A histidine on a surface loop of holo-[acyl-carrier-protein] synthase, the target, lay between two loops of the starting nanobody, with lysines and a hydrophobic strand nearby. Structures and binding outcomes alike came from prediction, not measurement.

Target sequence: MIQGIGVDIIKIERIKKAIERSGKGFIDRVFTIGEQNYCLSMKNKFQHFAVRFAAKEAVLKTFGLGWNSISWKSIEVVNDENGSPMVILHGKIKTVSPGKMFISLSHFEEYAIAFVILEKS

Starting nanobody: QVKLQQSGGGLVQPGGSLRLSCAASESVRNIYEMGWYRQAPGNQRELVATITSGGDTFYADSVKGRFTISRDNAKNTVYLQMNNLEPGDTAVYYCNLLAIVRRNDIIDYWGQGTQVTVSS

Folding the sequences together gives this model.
Amino acid sequence: MIQGIGVDIIKIERIKKAIERSGKGFIDRVFTIGEQNYCLSMKNKFQHFAVRFAAKEAVLKTFGLGWNSISWKSIEVVNDENGSPMVILHGKIKTVSPGKMFISLSHFEEYAIAFVILEKS
Amino acid sequence: QVKLQQSGGGLVQPGGSLRLSCAASESVRNIYEMGWYRQAPGNQRELVATITSGGDTFYADSVKGRFTISRDNAKNTVYLQMNNLEPGDTAVYYCNLLAIVRRNDIIDYWGQGTQVTVSS
């Protein structure tokens, strides 16, 4: 049974500017080492950072939660061996998530979008 | 079917230190995350610390600054260094592995547990 749906769209330039202004401070606060390694290995690194930022927002929307009690790094986008994205939860949010998550990521021109479904097991 | 070998528990005085180890069998593939949970009598099992294959660490608030998690990827082994131990740290500590088999297919492996007792 679907318990929640979350979608988020973001301008890639917003994330690019945040990274350029704050550098390692912003990156280390928002993205896991695993996410950073993946994004930095890609030609379009800012696109990959942006879509992961959108994914974290989309995940929170499935719970009806805000960011006031949740670390950005607690929501991680990981690619399987076929390159397909999946969500791994860490820390406190891991214990309150009652279901399985499915994620789809896309981009077009200056925008990145993430779509998340929370399904009850 | 022993997939995880735990070691390092025991009895220690308050303020003391212990180091837990957990080694995964070579048959366990695609390990993404390793860590420890603990359970005291009458309580639910709680997360203590985890570490990802990329090196990201996550700690419960009650152990931050006192416990350090690390892993040796070559040996598929995770370590928990526990310093400044308190009576409240008394529990059975369980090693946990998360393996990613394929898209959205995750397997959790659990150790059998090791007792840590902190008493004067």

Numbering ran sequentially along each chain, without an antibody scheme. All replacements were in the nanobody, and each round was built on and compared with the parent, the best design so far.

## Round 1

The replacements were p.Asp56Asn in CDR2 and p.Arg103Gln and p.Asn104Ala in CDR3. Asp56 lay against target Thr32 and Ile33, near Glu76, and hydrogen-bonded to the backbone of Ile33 and Gly34. The backbones of Arg103 and Asn104 bonded to target Asp80 and Lys100, respectively. The calculation strongly disfavored the variant and gave no reliable binding mode. Aspartate suits the exposed amides at the start of a helix, so losing its charge may have mattered.

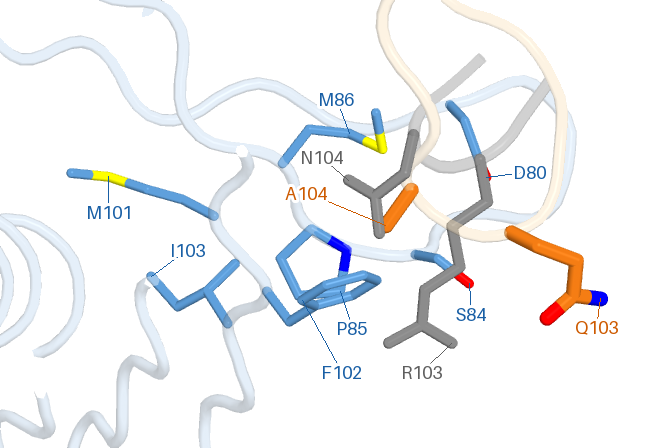
Replacements p.Asn104Ala and p.Arg103Gln near target Asp80, Ser84 and Phe102, with old side chains gray, new ones orange and target residues blue. Here and below, any dashes link polar atoms that lie close in one sampled model; the text follows the consensus of the predictions, so the two can differ.

## Round 2

This round combined p.Gly55Val, p.Arg103Lys and p.Ile106Leu. Gly55 grazed target Ile33, Arg103 met Ser84 and Asp80, and Ile106 rested on Met86. Predicted affinity was essentially unchanged, and the parent stayed. Lys103 kept the Ser84 contact without the Asp80 bond, while Leu106 still covered Met86. Preserving charge and hydrophobic character apparently sufficed there.

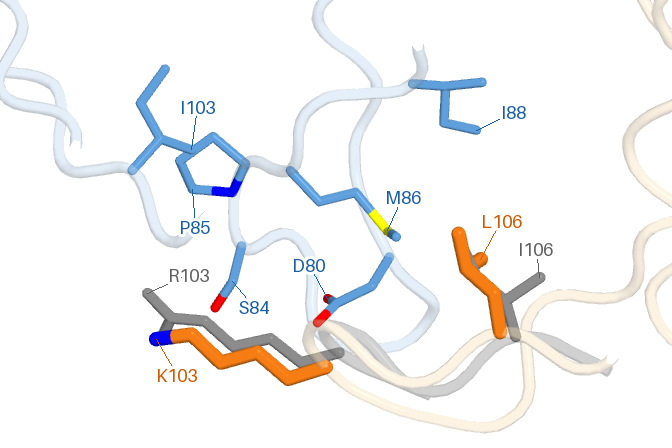
Replacements p.Arg103Lys and p.Ile106Leu near target Asp80, Ser84 and Met86.

## Round 3

In CDR1, p.Tyr32Trp and p.Glu33Phe accompanied CDR3's p.Val101Gln. Tyr32 hydrogen-bonded to target Glu76 and covered Val78 and Ile88. Glu33 bonded to His90 and formed a salt bridge with Lys94, while Val101 brushed Glu81. Binding was predicted to weaken sharply, and no dependable complex emerged. Phenylalanine could replace neither of the glutamate's polar bonds, and tryptophan may have been too bulky.

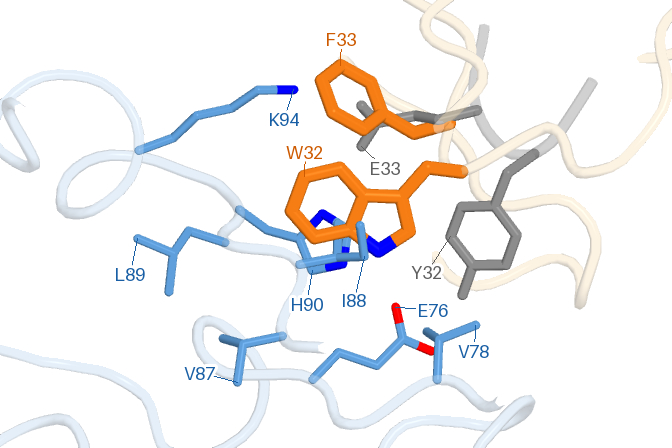
Replacements p.Tyr32Trp and p.Glu33Phe, overlaid on the parent's pose, near target Glu76, Ile88, His90 and Lys94.

## Round 4

Next came p.Tyr32Glu and p.Thr52Pro, changing the ring over target Val78 and Ile88 and a CDR2 threonine that skimmed Glu76 and His90. The pair badly underperformed in silico, with its placement uncertain. An acid probably suited neither the hydrophobic patch nor the adjacent Glu76, and proline could have distorted CDR2.

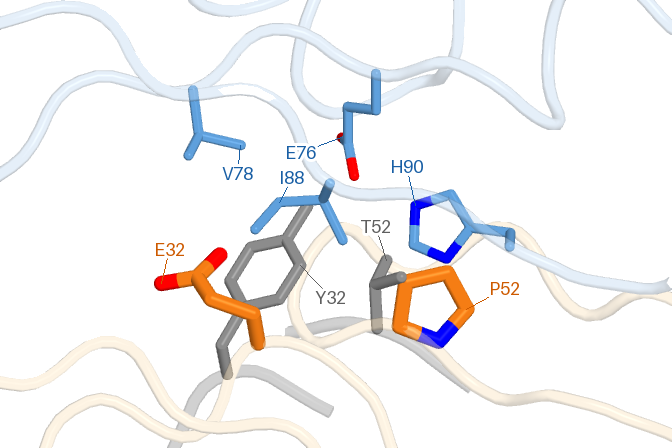
Replacements p.Tyr32Glu and p.Thr52Pro near target Glu76, Val78, Ile88 and His90.

## Round 5

The set comprised p.Tyr32Lys, p.Phe58Leu and p.Arg103Leu. Tyr32 covered target Val78 and Ile88, CDR2's Phe58 leaned on Lys73 and His90, and Arg103 lay against Ser84. Predicted affinity was much lower, and the docking was unresolved. Lysine might have complemented target Glu76, but any such benefit seemingly failed to offset the removal of two flat rings and the arginine.

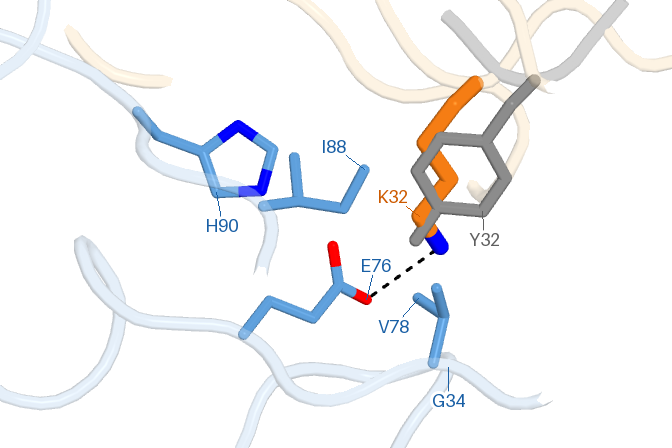
Replacement p.Tyr32Lys near target Glu76, Val78 and Ile88.

## Round 6

Here p.Asp56Asn was paired with p.Asn104Tyr. Asp56 engaged the target backbone at Ile33 and Gly34, and Asn104 contacted Lys100 and Phe102. The pair was predicted to impair binding severely, leaving no trustworthy contacts. Neutralizing Asp56 should have eased repulsion from target Glu76, but may have cost more at the helix. The tyrosine's effect could not be separated.

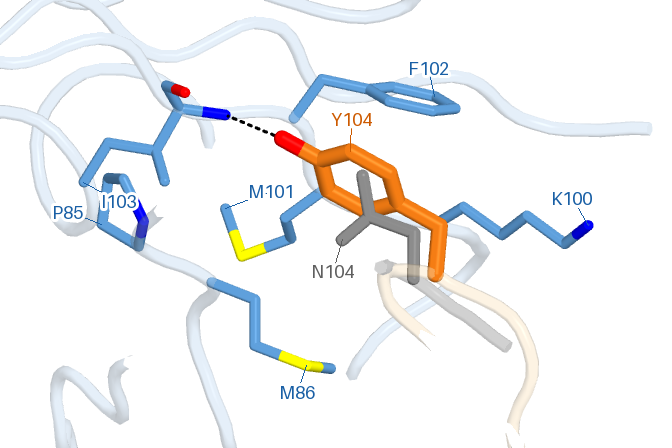
Replacement p.Asn104Tyr near target Met86, Lys100 and Phe102.

## Round 7

The replacements p.Phe58Tyr and p.Arg102Ser altered the ring against target Lys73 and His90 and an arginine that only brushed Asp80. The variant performed about as well as the parent in silico and was not kept. Tyr58 added a hydrogen bond to the target's Lys73 backbone. Nanobody Ile100 and Arg103 gained packing with target Ile88 and Met86, but Tyr32 and Asn104 lost theirs with Glu76 and Phe102. Gains and losses may have cancelled.

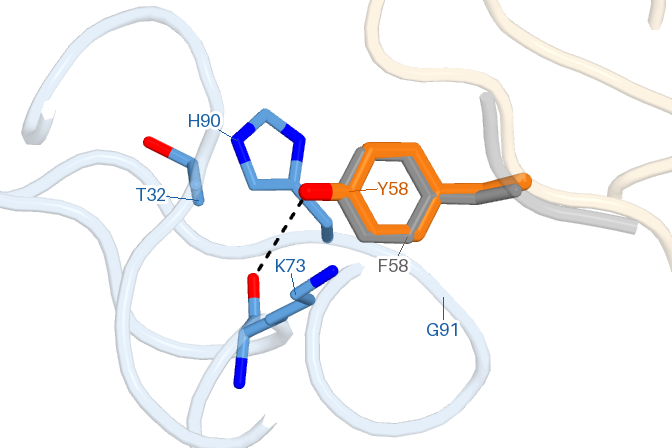
Replacement p.Phe58Tyr near target Lys73, His90 and Gly91.

## Round 8

Together, p.Tyr32Arg, p.Asp56Met and p.Arg103Gln changed the residues facing target Ile88, the helix at Ile33, and Ser84, respectively. They were heavily disfavored by the calculation, which settled on no clear arrangement. Methionine could not reproduce aspartate's backbone bonds, and arginine was probably a poor cover for the hydrophobic strand.

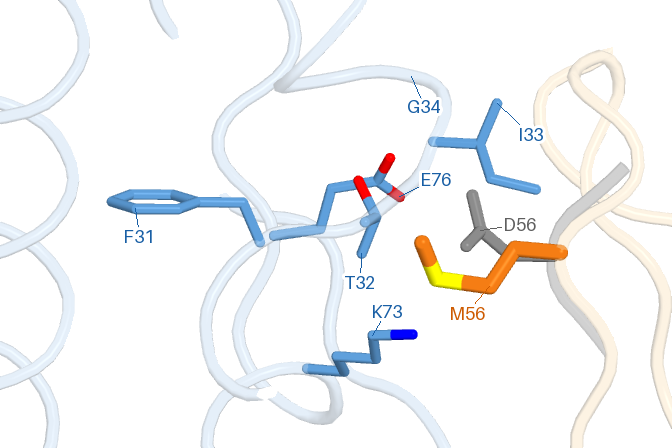
Replacement p.Asp56Met, overlaid on the parent's pose, near target Thr32, Ile33 and Gly34.

## Round 9

This time p.Phe58Tyr came with p.Ile106Val. Phe58 lay against target Lys73 and His90, and Ile106 against Met86. The pair was predicted to strengthen binding and became the parent. Tyr58 kept the His90 packing and bonded to the Lys73 backbone, presumably through its hydroxyl, while the shorter Val106 only grazed Met86. The bond plausibly helped, but it had also appeared in round 7 without a net gain, so tyrosine alone could not be credited.

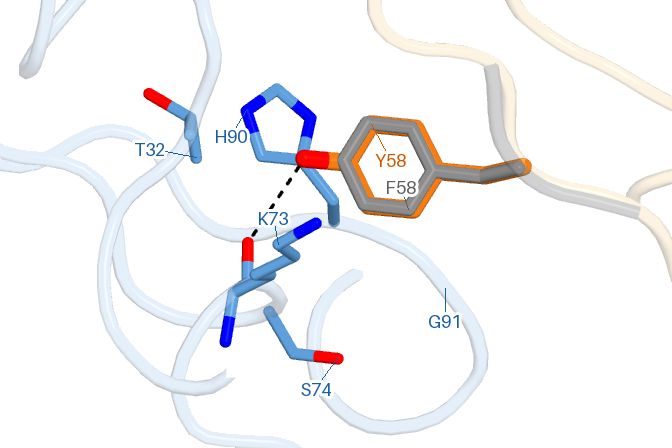
Replacement p.Phe58Tyr near target Lys73, Ser74 and His90.

## Round 10

The replacements were p.Tyr58Leu and p.Arg103His. Tyr58 engaged target Lys73 and His90, whereas Arg103 now touched Asp80 only lightly. Predicted affinity fell steeply, and the complex was poorly defined. Leucine offered neither a ring nor a hydroxyl, a plausible cost consistent with round 5, although both rounds also changed Arg103.

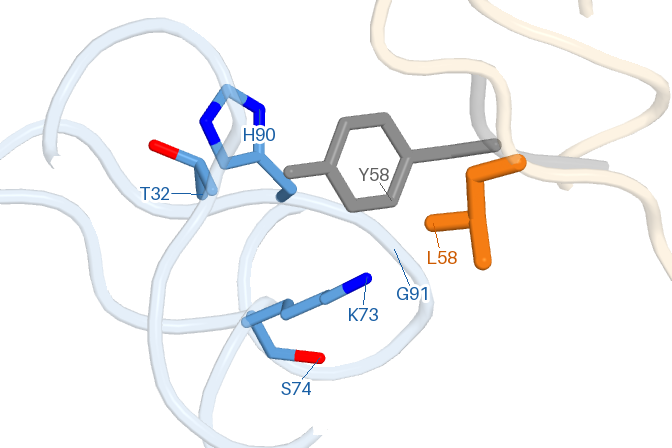
Replacement p.Tyr58Leu near target Lys73, His90 and Gly91.

## Round 11

This variant carried p.Tyr32Arg, p.Thr52Val and p.Asp56Arg. All three original residues lay near target Glu76, with Tyr32 bonded to it, Thr52 skimming it and Asp56 held at the neighboring helix. It underperformed the parent in silico by a wide margin and could not be placed reliably. Positive charge near Glu76 apparently did not compensate for the ring and the backbone-binding acid.

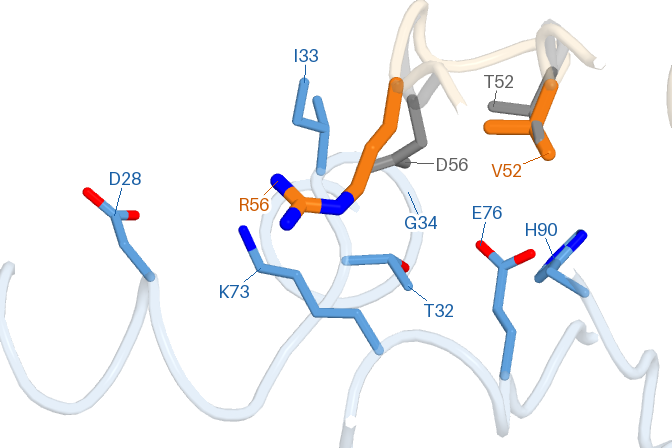
Replacements p.Asp56Arg and p.Thr52Val, overlaid on the parent's pose, near target Ile33, Glu76 and His90.

## Round 12

The round brought p.Glu33Asn, p.Asp56Asn and p.Leu98His. Glu33 held target His90 and Lys94, Asp56 bonded to the helix backbone, and CDR3's Leu98 brushed Ile88 and Lys94. A large loss of binding was predicted, with no credible pose. The asparagines remained polar but lacked negative charge, which may have mattered at both Lys94 and the helix.

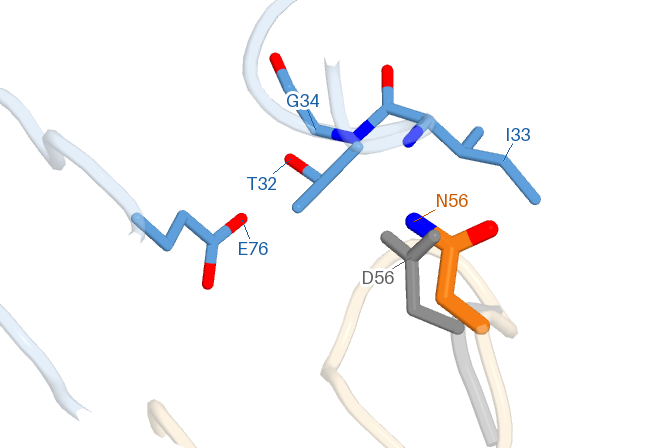
Replacement p.Asp56Asn, overlaid on the parent's pose, near target Thr32, Ile33, Gly34 and Glu76.

## Round 13

Alongside p.Asp56Asn came p.Asn104Pro. Asp56 still bonded to target Ile33 and Gly34, while Asn104 made only glancing contact with Pro85, Met86 and Lys100. The calculation disfavored this pair strongly, and its orientation remained unclear. Proline removes a backbone amide hydrogen and could have bent CDR3, but the lost aspartate was an equally available explanation.

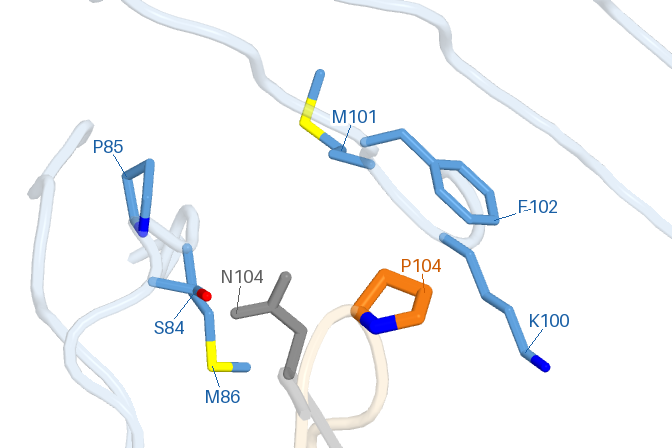
Replacement p.Asn104Pro near target Pro85, Met86 and Lys100.

## Round 14

The replacements were p.Thr52Asn, p.Asp56Asn and p.Arg103Pro. Thr52 skimmed target Glu76 and His90, Asp56 sat against Thr32 and Ile33, and Arg103 grazed Asp80. Predicted affinity was far lower, without a convincing complex. Asn56 had now accompanied large losses with several different partners, which implicated it without isolating it.

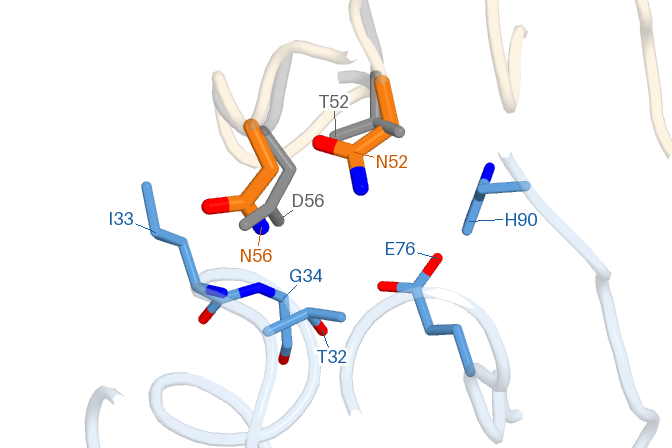
Replacements p.Asp56Asn and p.Thr52Asn, overlaid on the parent's pose, near target Ile33, Glu76 and His90.

## Round 15

This round joined p.Asp56Glu, p.Ile100Phe and p.Arg103Lys, at residues contacting the target's Ile33 backbone, Met86 and, faintly, Asp80. They were predicted to impair binding greatly, and no interface could be assigned. Since Lys103 had been tolerated in round 2, suspicion fell on the others. Glutamate kept the charge but may have overreached the helix, and phenylalanine may have crowded Met86.

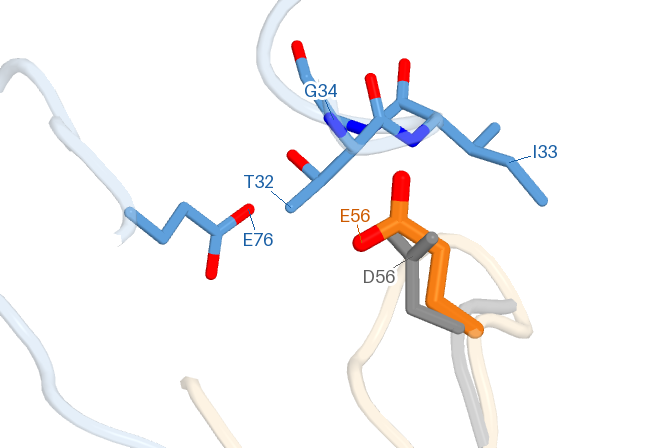
Replacement p.Asp56Glu, overlaid on the parent's pose, near target Thr32, Ile33 and Gly34.

## Round 16

The pair p.Gly55Gln and p.Ala99Val changed a glycine grazing target Ile33 and a CDR3 alanine with no consistent target contact. It outperformed the parent in silico and was carried forward. Gln55 still only grazed Ile33, and Val99 made no lasting contact, so the contacts did not explain the gain. An effect on loop shape was possible.

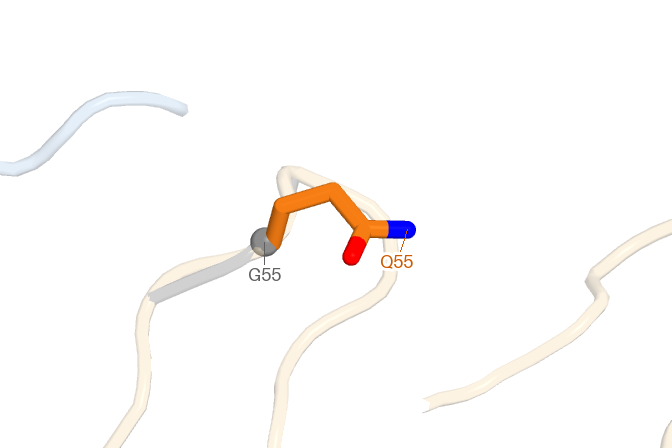
Replacement p.Gly55Gln, with no target residue close enough to be drawn.

## Round 17

The set was p.Tyr32Gly, p.Asp56Tyr and p.Asp105Asn. Tyr32 covered target Val78 and Ile88, Asp56 bonded to the helix, and Asp105 brushed Met86. Binding was predicted to weaken markedly, and the pose was uncertain. Glycine would have left the hydrophobic patch bare, while tyrosine was probably too large for the aspartate's place.

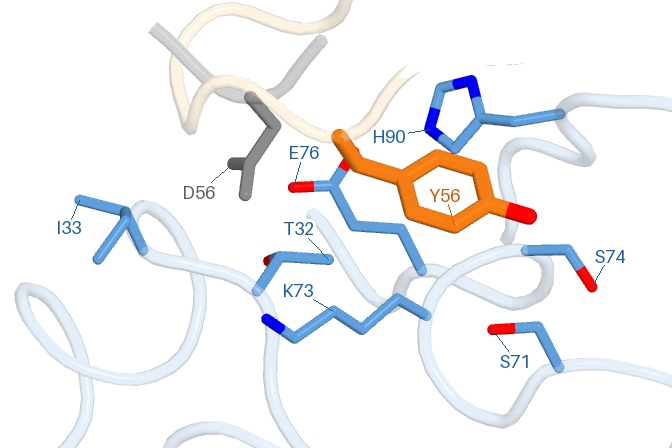
Replacement p.Asp56Tyr near target Thr32, Ile33, Lys73 and Glu76.

## Round 18

Here p.Thr52Ser and p.Leu98Asn accompanied the reversion p.Gln55Gly. Contacts had been light: Thr52 with target Glu76 and His90, Leu98 with Lys94, and Gln55 with Ile33. The calculation favored the variant, which became the parent. Asn98 and framework Tyr37 now hydrogen-bonded to target Lys94, while nanobody Glu33 and Leu47 gained packing with His90 and Gly91. Tyr32 lost its bond to target Glu76 and its Val78 packing, and Asp56 its bond to Gly34. Better polar surroundings for Lys94 plausibly outweighed these losses, though no replacement was isolated.

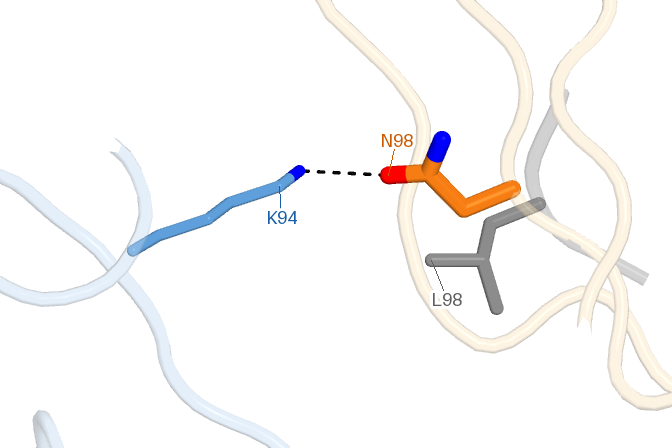
Replacement p.Leu98Asn beside target Lys94.

## The resulting design

The round 18 variant was the best overall, with a confidently modelled interface and much higher predicted affinity than the start. It carried p.Thr52Ser, p.Phe58Tyr, p.Leu98Asn, p.Ala99Val and p.Ile106Val.

Final nanobody: QVKLQQSGGGLVQPGGSLRLSCAASESVRNIYEMGWYRQAPGNQRELVATISSGGDTYYADSVKGRFTISRDNAKNTVYLQMNNLEPGDTAVYYCNLNVIVRRNDVIDYWGQGTQVTVSS

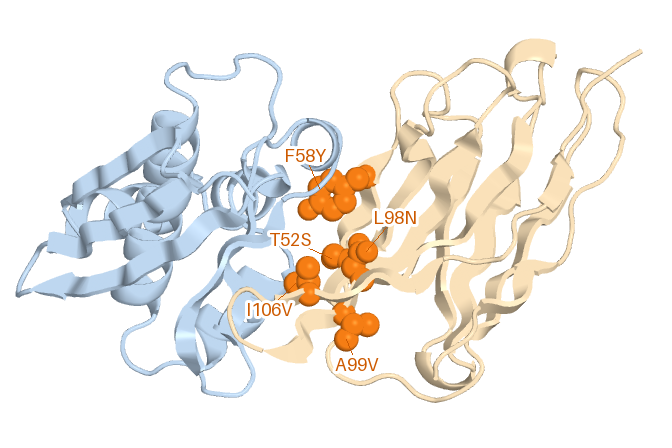
The whole final complex, with the target pale blue, the nanobody pale orange and side chains differing from the start as orange spheres.

## What the predictions favored

Around target His90 and Lys94, the predictions favored an acid at nanobody position 33, supported by neutral hydrogen-bonding partners, Tyr37 and Asn98. They favored a ring at 58, with tyrosine also reaching the target's Lys73 backbone. Position 56 suited a short acid: in the final model, Asp56 bonded to the target's Ile33 backbone and formed a salt bridge with Lys73.

Nanobody Tyr32 and Ile100 supplied hydrophobic cover for target Ile88 and Met86. At the edge, nanobody Arg29 and Asn30 engaged target Glu81, and Arg103 and Asn104 bonded to the target backbone. Lysine was tolerated at 103, and positions 55 and 106 accepted some variation.

Every variant that replaced nanobody Tyr32, Glu33, Asp56 or Asn104, put leucine at 58 or introduced proline was strongly disfavored, though always with other replacements present. The predictions therefore favored avoiding those changes, preserving the rings and acids, and refining the lightly contacting positions around them.